# Reading substitutions in a minibinder for a PD(D/E)XK endonuclease domain

The target, from a PD(D/E)XK endonuclease domain-containing protein of candidate phyla bacteria: MNTKEKGDRAIGQAISHYISQNYEVCLPIGDKRSYDLVVEKGGSLKRVQVKFAGYYPNKDQCLVGLRITGGNQSYHYAKKYEKDDFDELFIYTERGAKYQIPWECVKARSEISIENKKYDEYKISQDTKVVNWGRL

The starting minibinder, 89 residues long: SELRRAADEFEAIMAEPARDFPAFYRRLLRAAQRYLRAVRRAGGSSSAGFREVLRAFLRLHRRLKREGSPEEDLQRLLSEETMQAIFNQ

The predicted pose of the binder on its target:
């Protein structure tokens, strides 16, 4: 499963989560923003950045990069997210854990190791069972 | 073409009344899966196809909510199980 597919799975899980919490969920048409979703509840809006945290066996860690990356085959750039780029992180890990973290509560600005004690209070769920709906 | 037929079927189901939700949901999910498979077979972007299906399901969710659909049906439509079924194609 490639990086795009992992990101798309994370967005699907985020949508499911916020809907289950009675938010309205808006998916921006474009992809130029520093966030993937806008969620609304009771008149309040949050801009949500959605990340997939890949598992790195040599470190036994799930890592998430907190950088805007871009360019083409000729150029590459990486820029750290700014304080006001979004309001909340939603992280889905390769090991099936889900986190909802206010952006202001994240101290690291370039990369974090998720699924550790520092972020336990933001863990909202763990995948229990994978359902294959291909036959339905 | 296969892709055009799959897209047309998906859109047609999206427009139907959801009077018998279990049957409607099963038909909708199968149509979405057929559409995503057709995108792949035509050499299209799986990511773009997934995003189109997600937007369609969000629009449907909003419509059904306005129409007063039961909360359990609204939850099922955008459940983790639904998302896994869409992405496991």

The site runs along a target helical face, from K4 to I19, and onto neighboring strands and loops. Binder helix 3 meets the target's D8, E24 and a hydrophobic patch of I15, I19, V25 and L27. Binder helices 4 and 5 reach the target's R9, G12, S16 and K98.

All structures and outcomes here are computed, not measured. Each variant is built on and compared with the baseline, the best design so far, and every substitution is in the binder.

## 1. E81→V/T82→P

Neither helix 5 residue has a steady target contact. What follows from replacing both?

Result: The predicted effect is strongly negative, and no reliable complex emerges. Proline may disrupt the helix, though valine's share is not isolated.

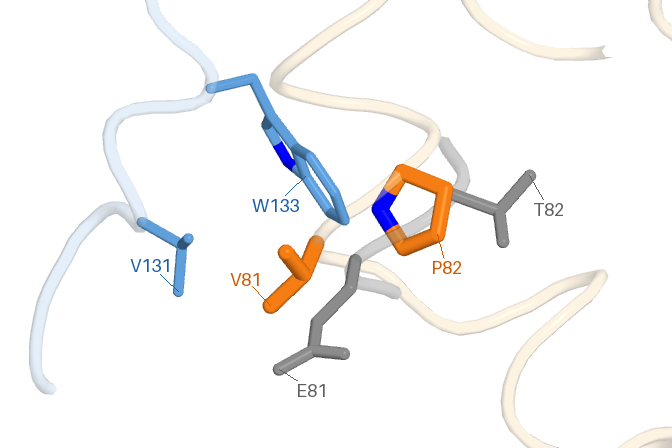
E81→V/T82→P near target V131 and W133, with old side chains gray, new ones orange and target residues blue. Dashes in these pictures mark polar contacts in a single prediction; a bond that most other predictions lack is treated as absent in the text.

## 2. R26→D/F87→L

R26 in helix 2 makes no lasting target contact, while F87 in helix 5 lies against target D8, R9 and G12. How does this pair fare?

Result: It is predicted to impair binding greatly. L87 trades target G12 for W133, the binder shifts, and three helix 3 residues lose contacts. Leucine may fill the ring's space poorly, but D26 could also contribute.

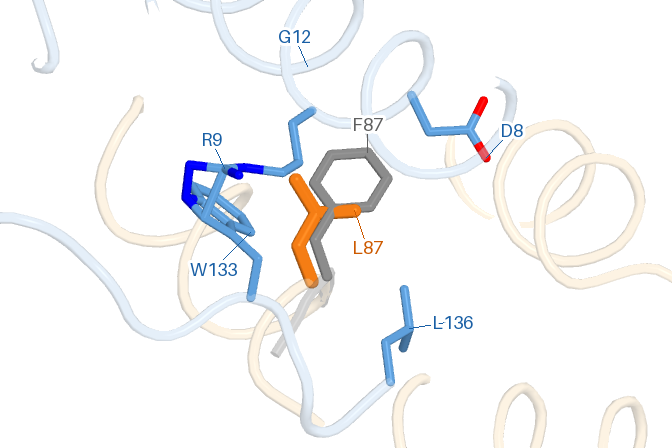
F87→L with target D8, R9, G12, W133 and L136.

## 3. S47→R/Q84→I

S47 in helix 3 touches target K4 and hydrogen-bonds to D8. Q84 in helix 5 grazes target Q13 and V130. What do arginine and isoleucine do here?

Result: The variant is inferior by the score. R47 forms a salt bridge with target D8 and I84 meets V131 and W133, but binder R51 loses its own bridge to D8. The arginines may compete, although neither substitution is isolated.

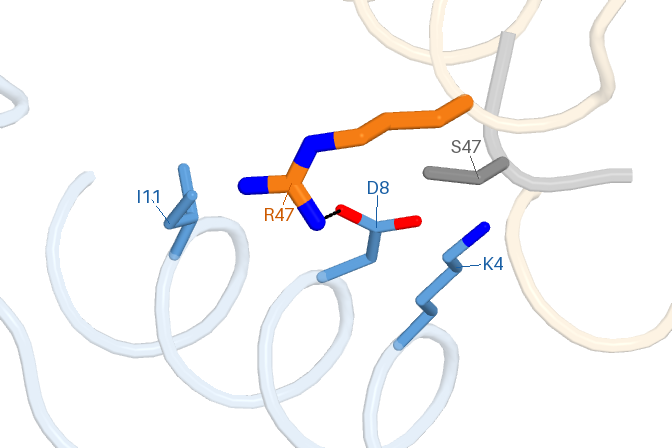
S47→R with target K4, D8 and I11.

## 4. N88→A

N88 in helix 5 hydrogen-bonds to target R9. How does alanine compare?

Result: It is predicted to be harmless, with no clear gain, so the baseline stays. A88 has no steady contact, suggesting that this bond at the binder's tip is dispensable.

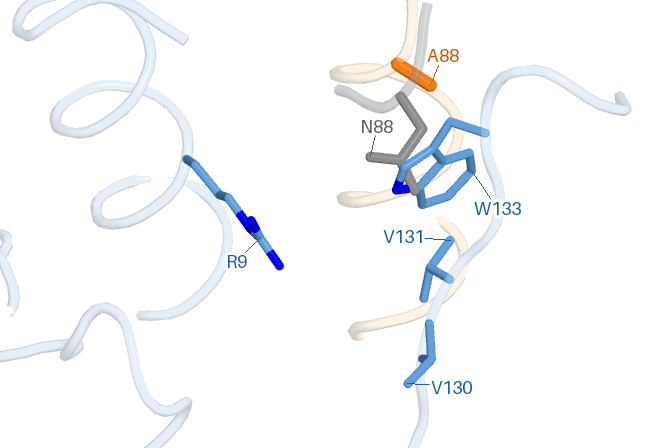
N88→A with target R9, V130, V131 and W133.

## 5. L58→F

L58 in helix 3 nestles among target I15, V25 and L27. What happens with an aromatic side chain?

Result: The substitution is predicted to be very harmful, leaving the binder's placement uncertain. The patch probably suits leucine's shape better than a rigid ring.

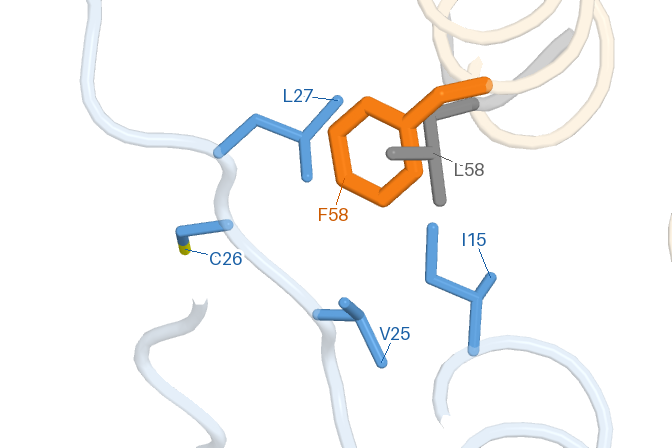
L58→F with target I15, V25, C26 and L27.

## 6. R30→M

R30 in helix 2 has no consistent target partner. Does methionine change anything?

Result: The predicted effect is neutral, and the baseline stands. M30 also finds no partner. Binder R51 and K65 lose their salt bridges to target D8 and E24 without evident cost.

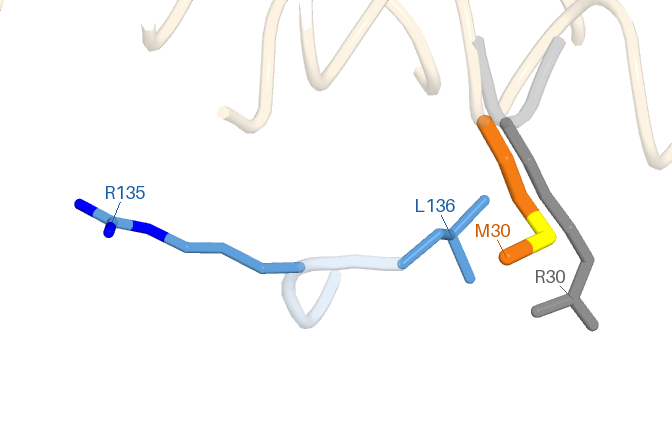
R30→M with target R135 and L136.

## 7. R55→V

R55 in helix 3 rests against target L27. How does valine serve here?

Result: This variant is far inferior by the score. V55 only brushes L27, and binder L58 and H61 lose target V25 and I19, despite new hydrogen bonds elsewhere. Arginine's long side chain likely provides reach that valine lacks.

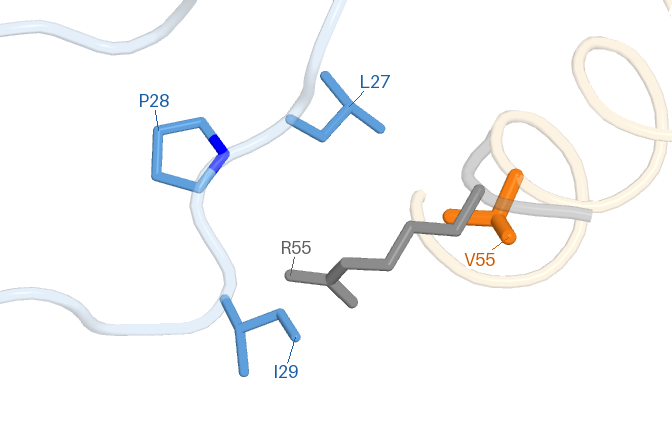
R55→V with target L27, P28 and I29.

## 8. L54→G

L54 in helix 3 contacts target I15. What is the effect of glycine?

Result: It is predicted to impair binding severely, and no dependable arrangement is found. Glycine removes a hydrophobic contact and may also loosen the helix.

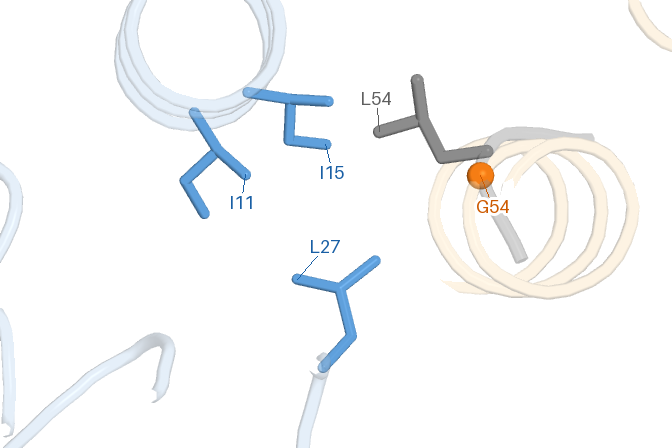
L54→G with target I11, I15 and L27.

## 9. F50→W

F50 in helix 3 just reaches target D8. What does a larger ring do?

Result: Tryptophan is predicted to be harmless but no better, and is not kept. W50 spreads across target E5, D8 and R9. There seems to be room, but covering charged residues may earn little.

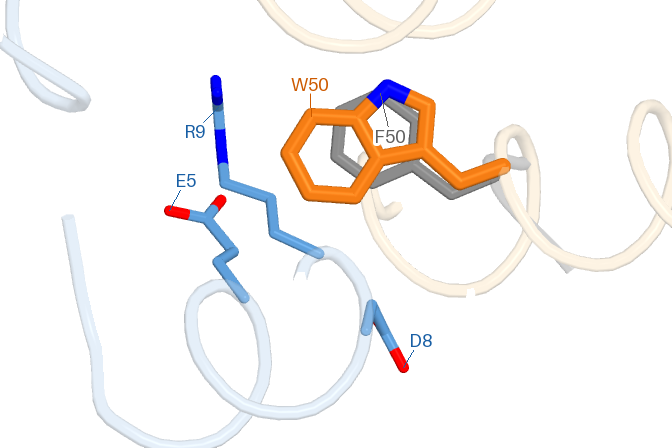
F50→W with target E5, D8 and R9.

## 10. R51→N

R51 in helix 3 forms a salt bridge with target D8. How does a short, neutral amide fare?

Result: The predicted effect is sharply negative, with no trustworthy bound structure. Variant 6 loses the same bridge at no cost, so arginine's length may matter as well as its charge.

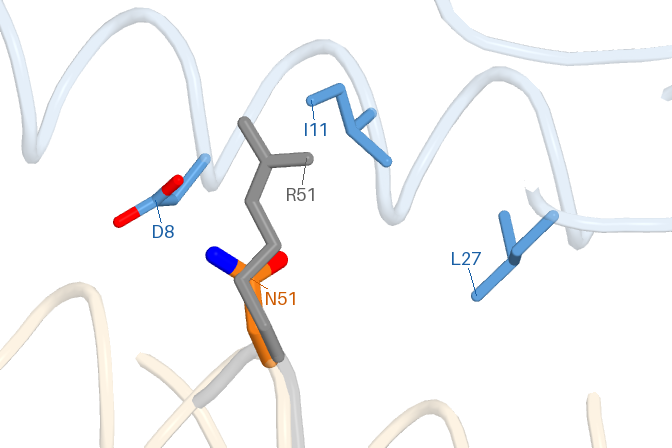
R51→N with target D8, I11 and L27.

## 11. E80→Y

E80 in helix 5 pairs with target K98, sits near the like-charged D127, and makes a backbone hydrogen bond with S16. What does tyrosine bring?

Result: It is predicted to be very harmful. Y80 keeps the S16 bond, touches target Q13 and hydrogen-bonds to D127, but the K98 salt bridge is gone. That bridge apparently outweighs the nearby repulsion.

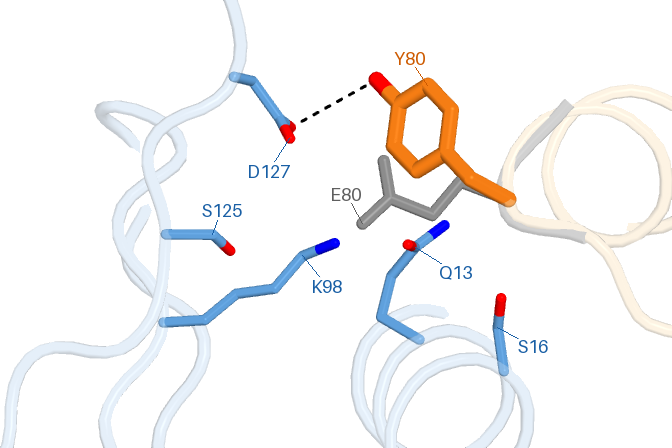
E80→Y with target Q13, S16, K98, S125 and D127.

## 12. L78→M/E81→Q

L78 in helix 4 touches target I19 and makes a backbone hydrogen bond with S16. E81 has no steady partner. How do these substitutions fare together?

Result: They are predicted to improve binding, and both enter the baseline. M78 keeps leucine's contacts, and Q81 adds none. Binder L58 gains target I19, while K65 loses its bridge to E24 and M83 loses I15. The contacts do not clearly explain the gain or credit either substitution.

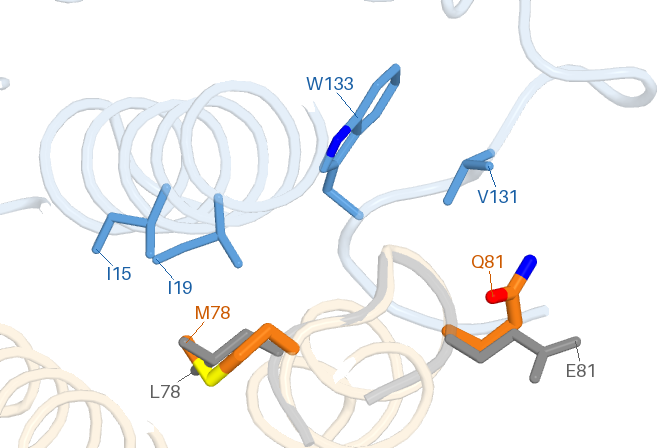
L78→M/E81→Q with target I15, I19, V131 and W133.

## 13. K65→R/N88→G

K65 in helix 3 now skims target E24, and N88 hydrogen-bonds to target R9. What comes of arginine and glycine?

Result: The predicted effect is negative. R65 forms a salt bridge with E24, but G88 scarcely meets R9 and binder L58 loses target I15. Since alanine is tolerated at 88, glycine's flexibility or R65 is a likelier cause than the missing hydrogen bond.

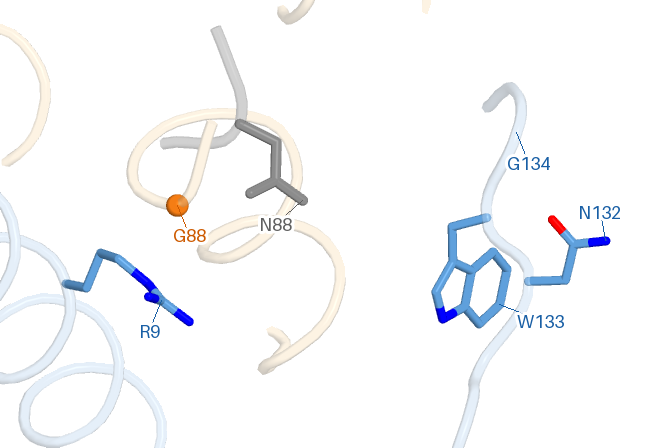
N88→G with target R9, N132, W133 and G134.

## 14. F50→R

In the current baseline, F50 leans on target D8. What does an opposite charge do beside that aspartate?

Result: The variant is inferior by the score, although R50 forms a salt bridge with D8. Given that tryptophan is tolerated, the position may prefer an aromatic ring to another positive charge beside binder R51.

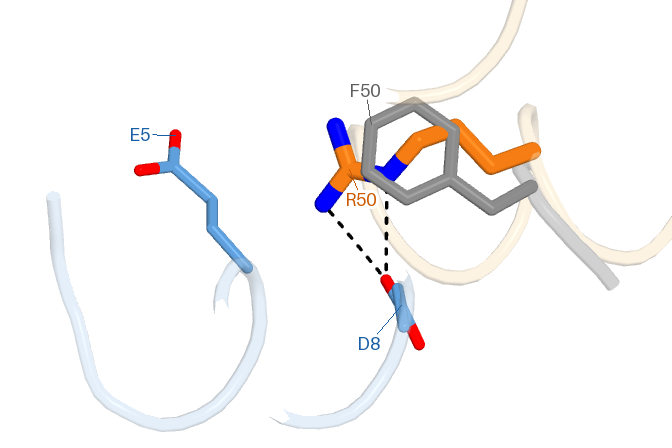
F50→R with target E5 and D8.

## 15. S47→N

S47 hydrogen-bonds to target D8. How does a somewhat larger polar residue compare?

Result: Asparagine is predicted to impair binding. N47 keeps the bond and presses against target K4 and D8. The contacts show no obvious defect, though a smaller side chain may fit more comfortably.

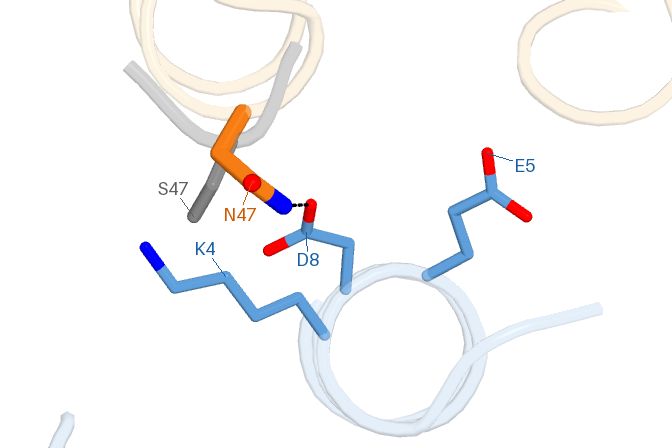
S47→N with target K4, E5 and D8.

## 16. L58→Y/F87→W

L58 now contacts target I15, I19 and V25, and F87 covers target D8 and R9. What happens when both grow?

Result: The pair is predicted to be highly harmful, and the complex cannot be modelled reliably. Variant 5 suggests that a ring at 58 could be enough to explain this, leaving W87's effect unknown.

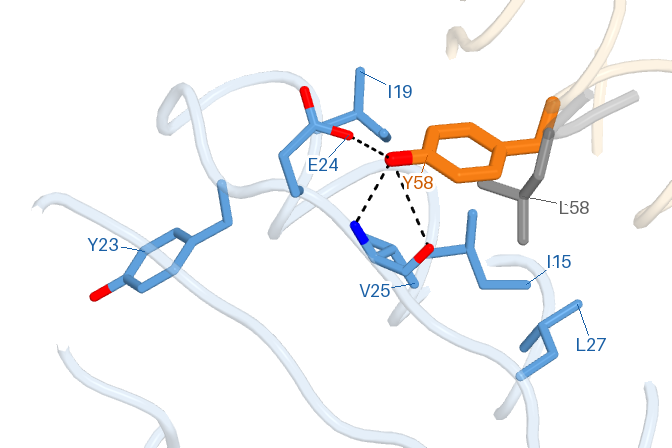
L58→Y with target I15, I19, Y23, E24, V25 and L27.

## 17. R55→Q/L58→M

R55 lies along target L27 and hydrogen-bonds to the backbone of P28, while L58 occupies the hydrophobic patch. How do glutamine and methionine perform?

Result: The predicted effect is strongly negative. Q55 hardly reaches L27, binder R51 takes over the P28 bond, and M58 swaps target I19 for L27. Shortening residue 55 may be responsible, as with valine, but methionine's role is unresolved.

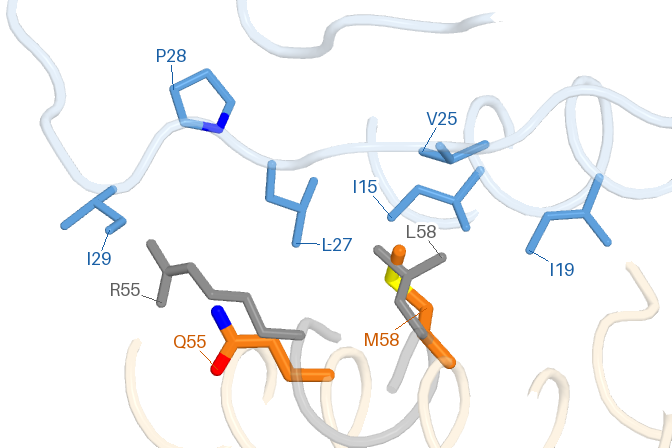
R55→Q/L58→M with target I15, I19, V25, L27, P28 and I29.

## 18. S46→T/S47→Y

S46 in helix 3 has no steady target contact, and S47 bonds to target D8. What follows from changing both serines?

Result: The variant is much inferior by the score. T46 grazes D8, while Y47 meets target K4 and loses the hydrogen bond. This fits a preference for a small residue at 47, though T46 may share the cost.

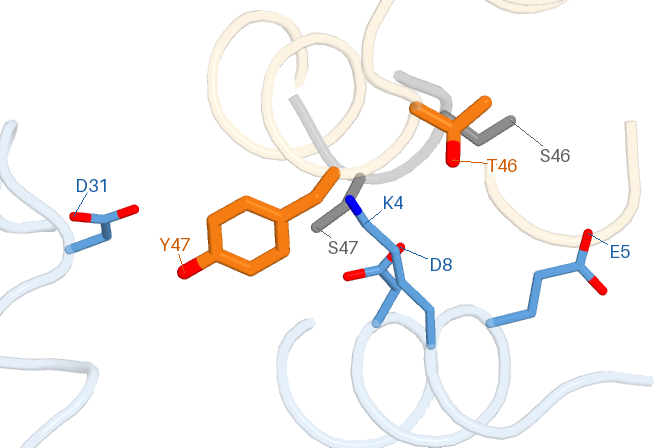
S46→T/S47→Y with target K4, E5, D8 and D31.

## 19. Q84→E

Q84 lightly touches target R9, Q13, Y92, D127 and V131. What does a negative charge do among them?

Result: It is predicted to be helpful and joins the baseline. E84 forms a salt bridge with R9 and a hydrogen bond with Q13. Binder L54 and R55 gain contacts with target L27, while F87 leaves D8. Glutamate probably adds charge complementarity with almost no change in shape.

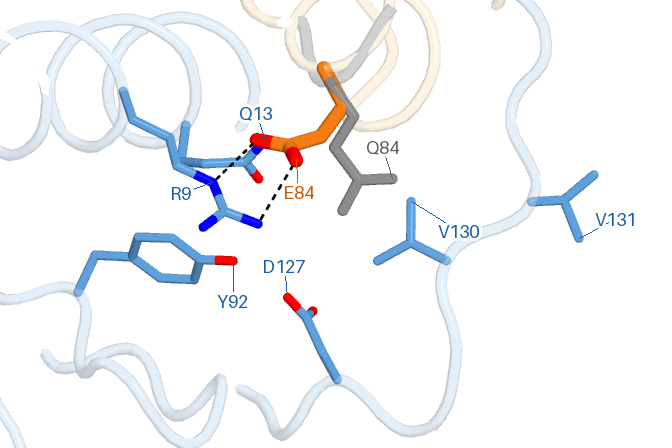
Q84→E with target R9, Q13, Y92, D127, V130 and V131.

## What this target wants from a binder

The best design carries L78→M/E81→Q/Q84→E: SELRRAADEFEAIMAEPARDFPAFYRRLLRAAQRYLRAVRRAGGSSSAGFREVLRAFLRLHRRLKREGSPEEDLQRLMSEQTMEAIFNQ

It is far superior to the start by the score, and its interface is predicted with confidence.

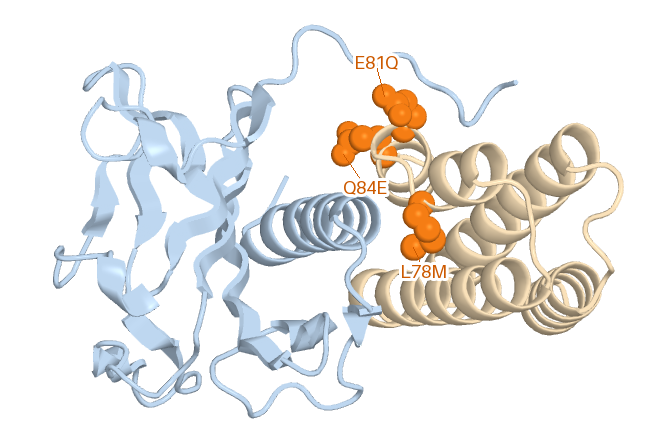
The final complex, with the target pale blue, the binder pale orange and side chains that differ from the start as orange spheres.

On binder helix 3, the predictions favor leucines at 54 and 58 against the target's hydrophobic patch, and long arginines at 51 and 55 reaching target D8 and the L27–P28 loop. Near target D8, they favor a small serine at 47 and an aromatic ring at 50. Binder H61 and R62 also meet target I19 and E24, but are never varied.

On helix 5, the predictions favor glutamates at 80 and 84, facing target K98 and R9. M78 and Q81 are supported only as a pair, and F87 is replaced only alongside other substitutions.

They argue against rings at 58, glycine at 54, shorter side chains at 51 and 55, further arginines around target D8, and probably proline in helix 5. Extra contacts alone are a poor guide, since several variants gain a salt bridge yet are predicted to bind less well.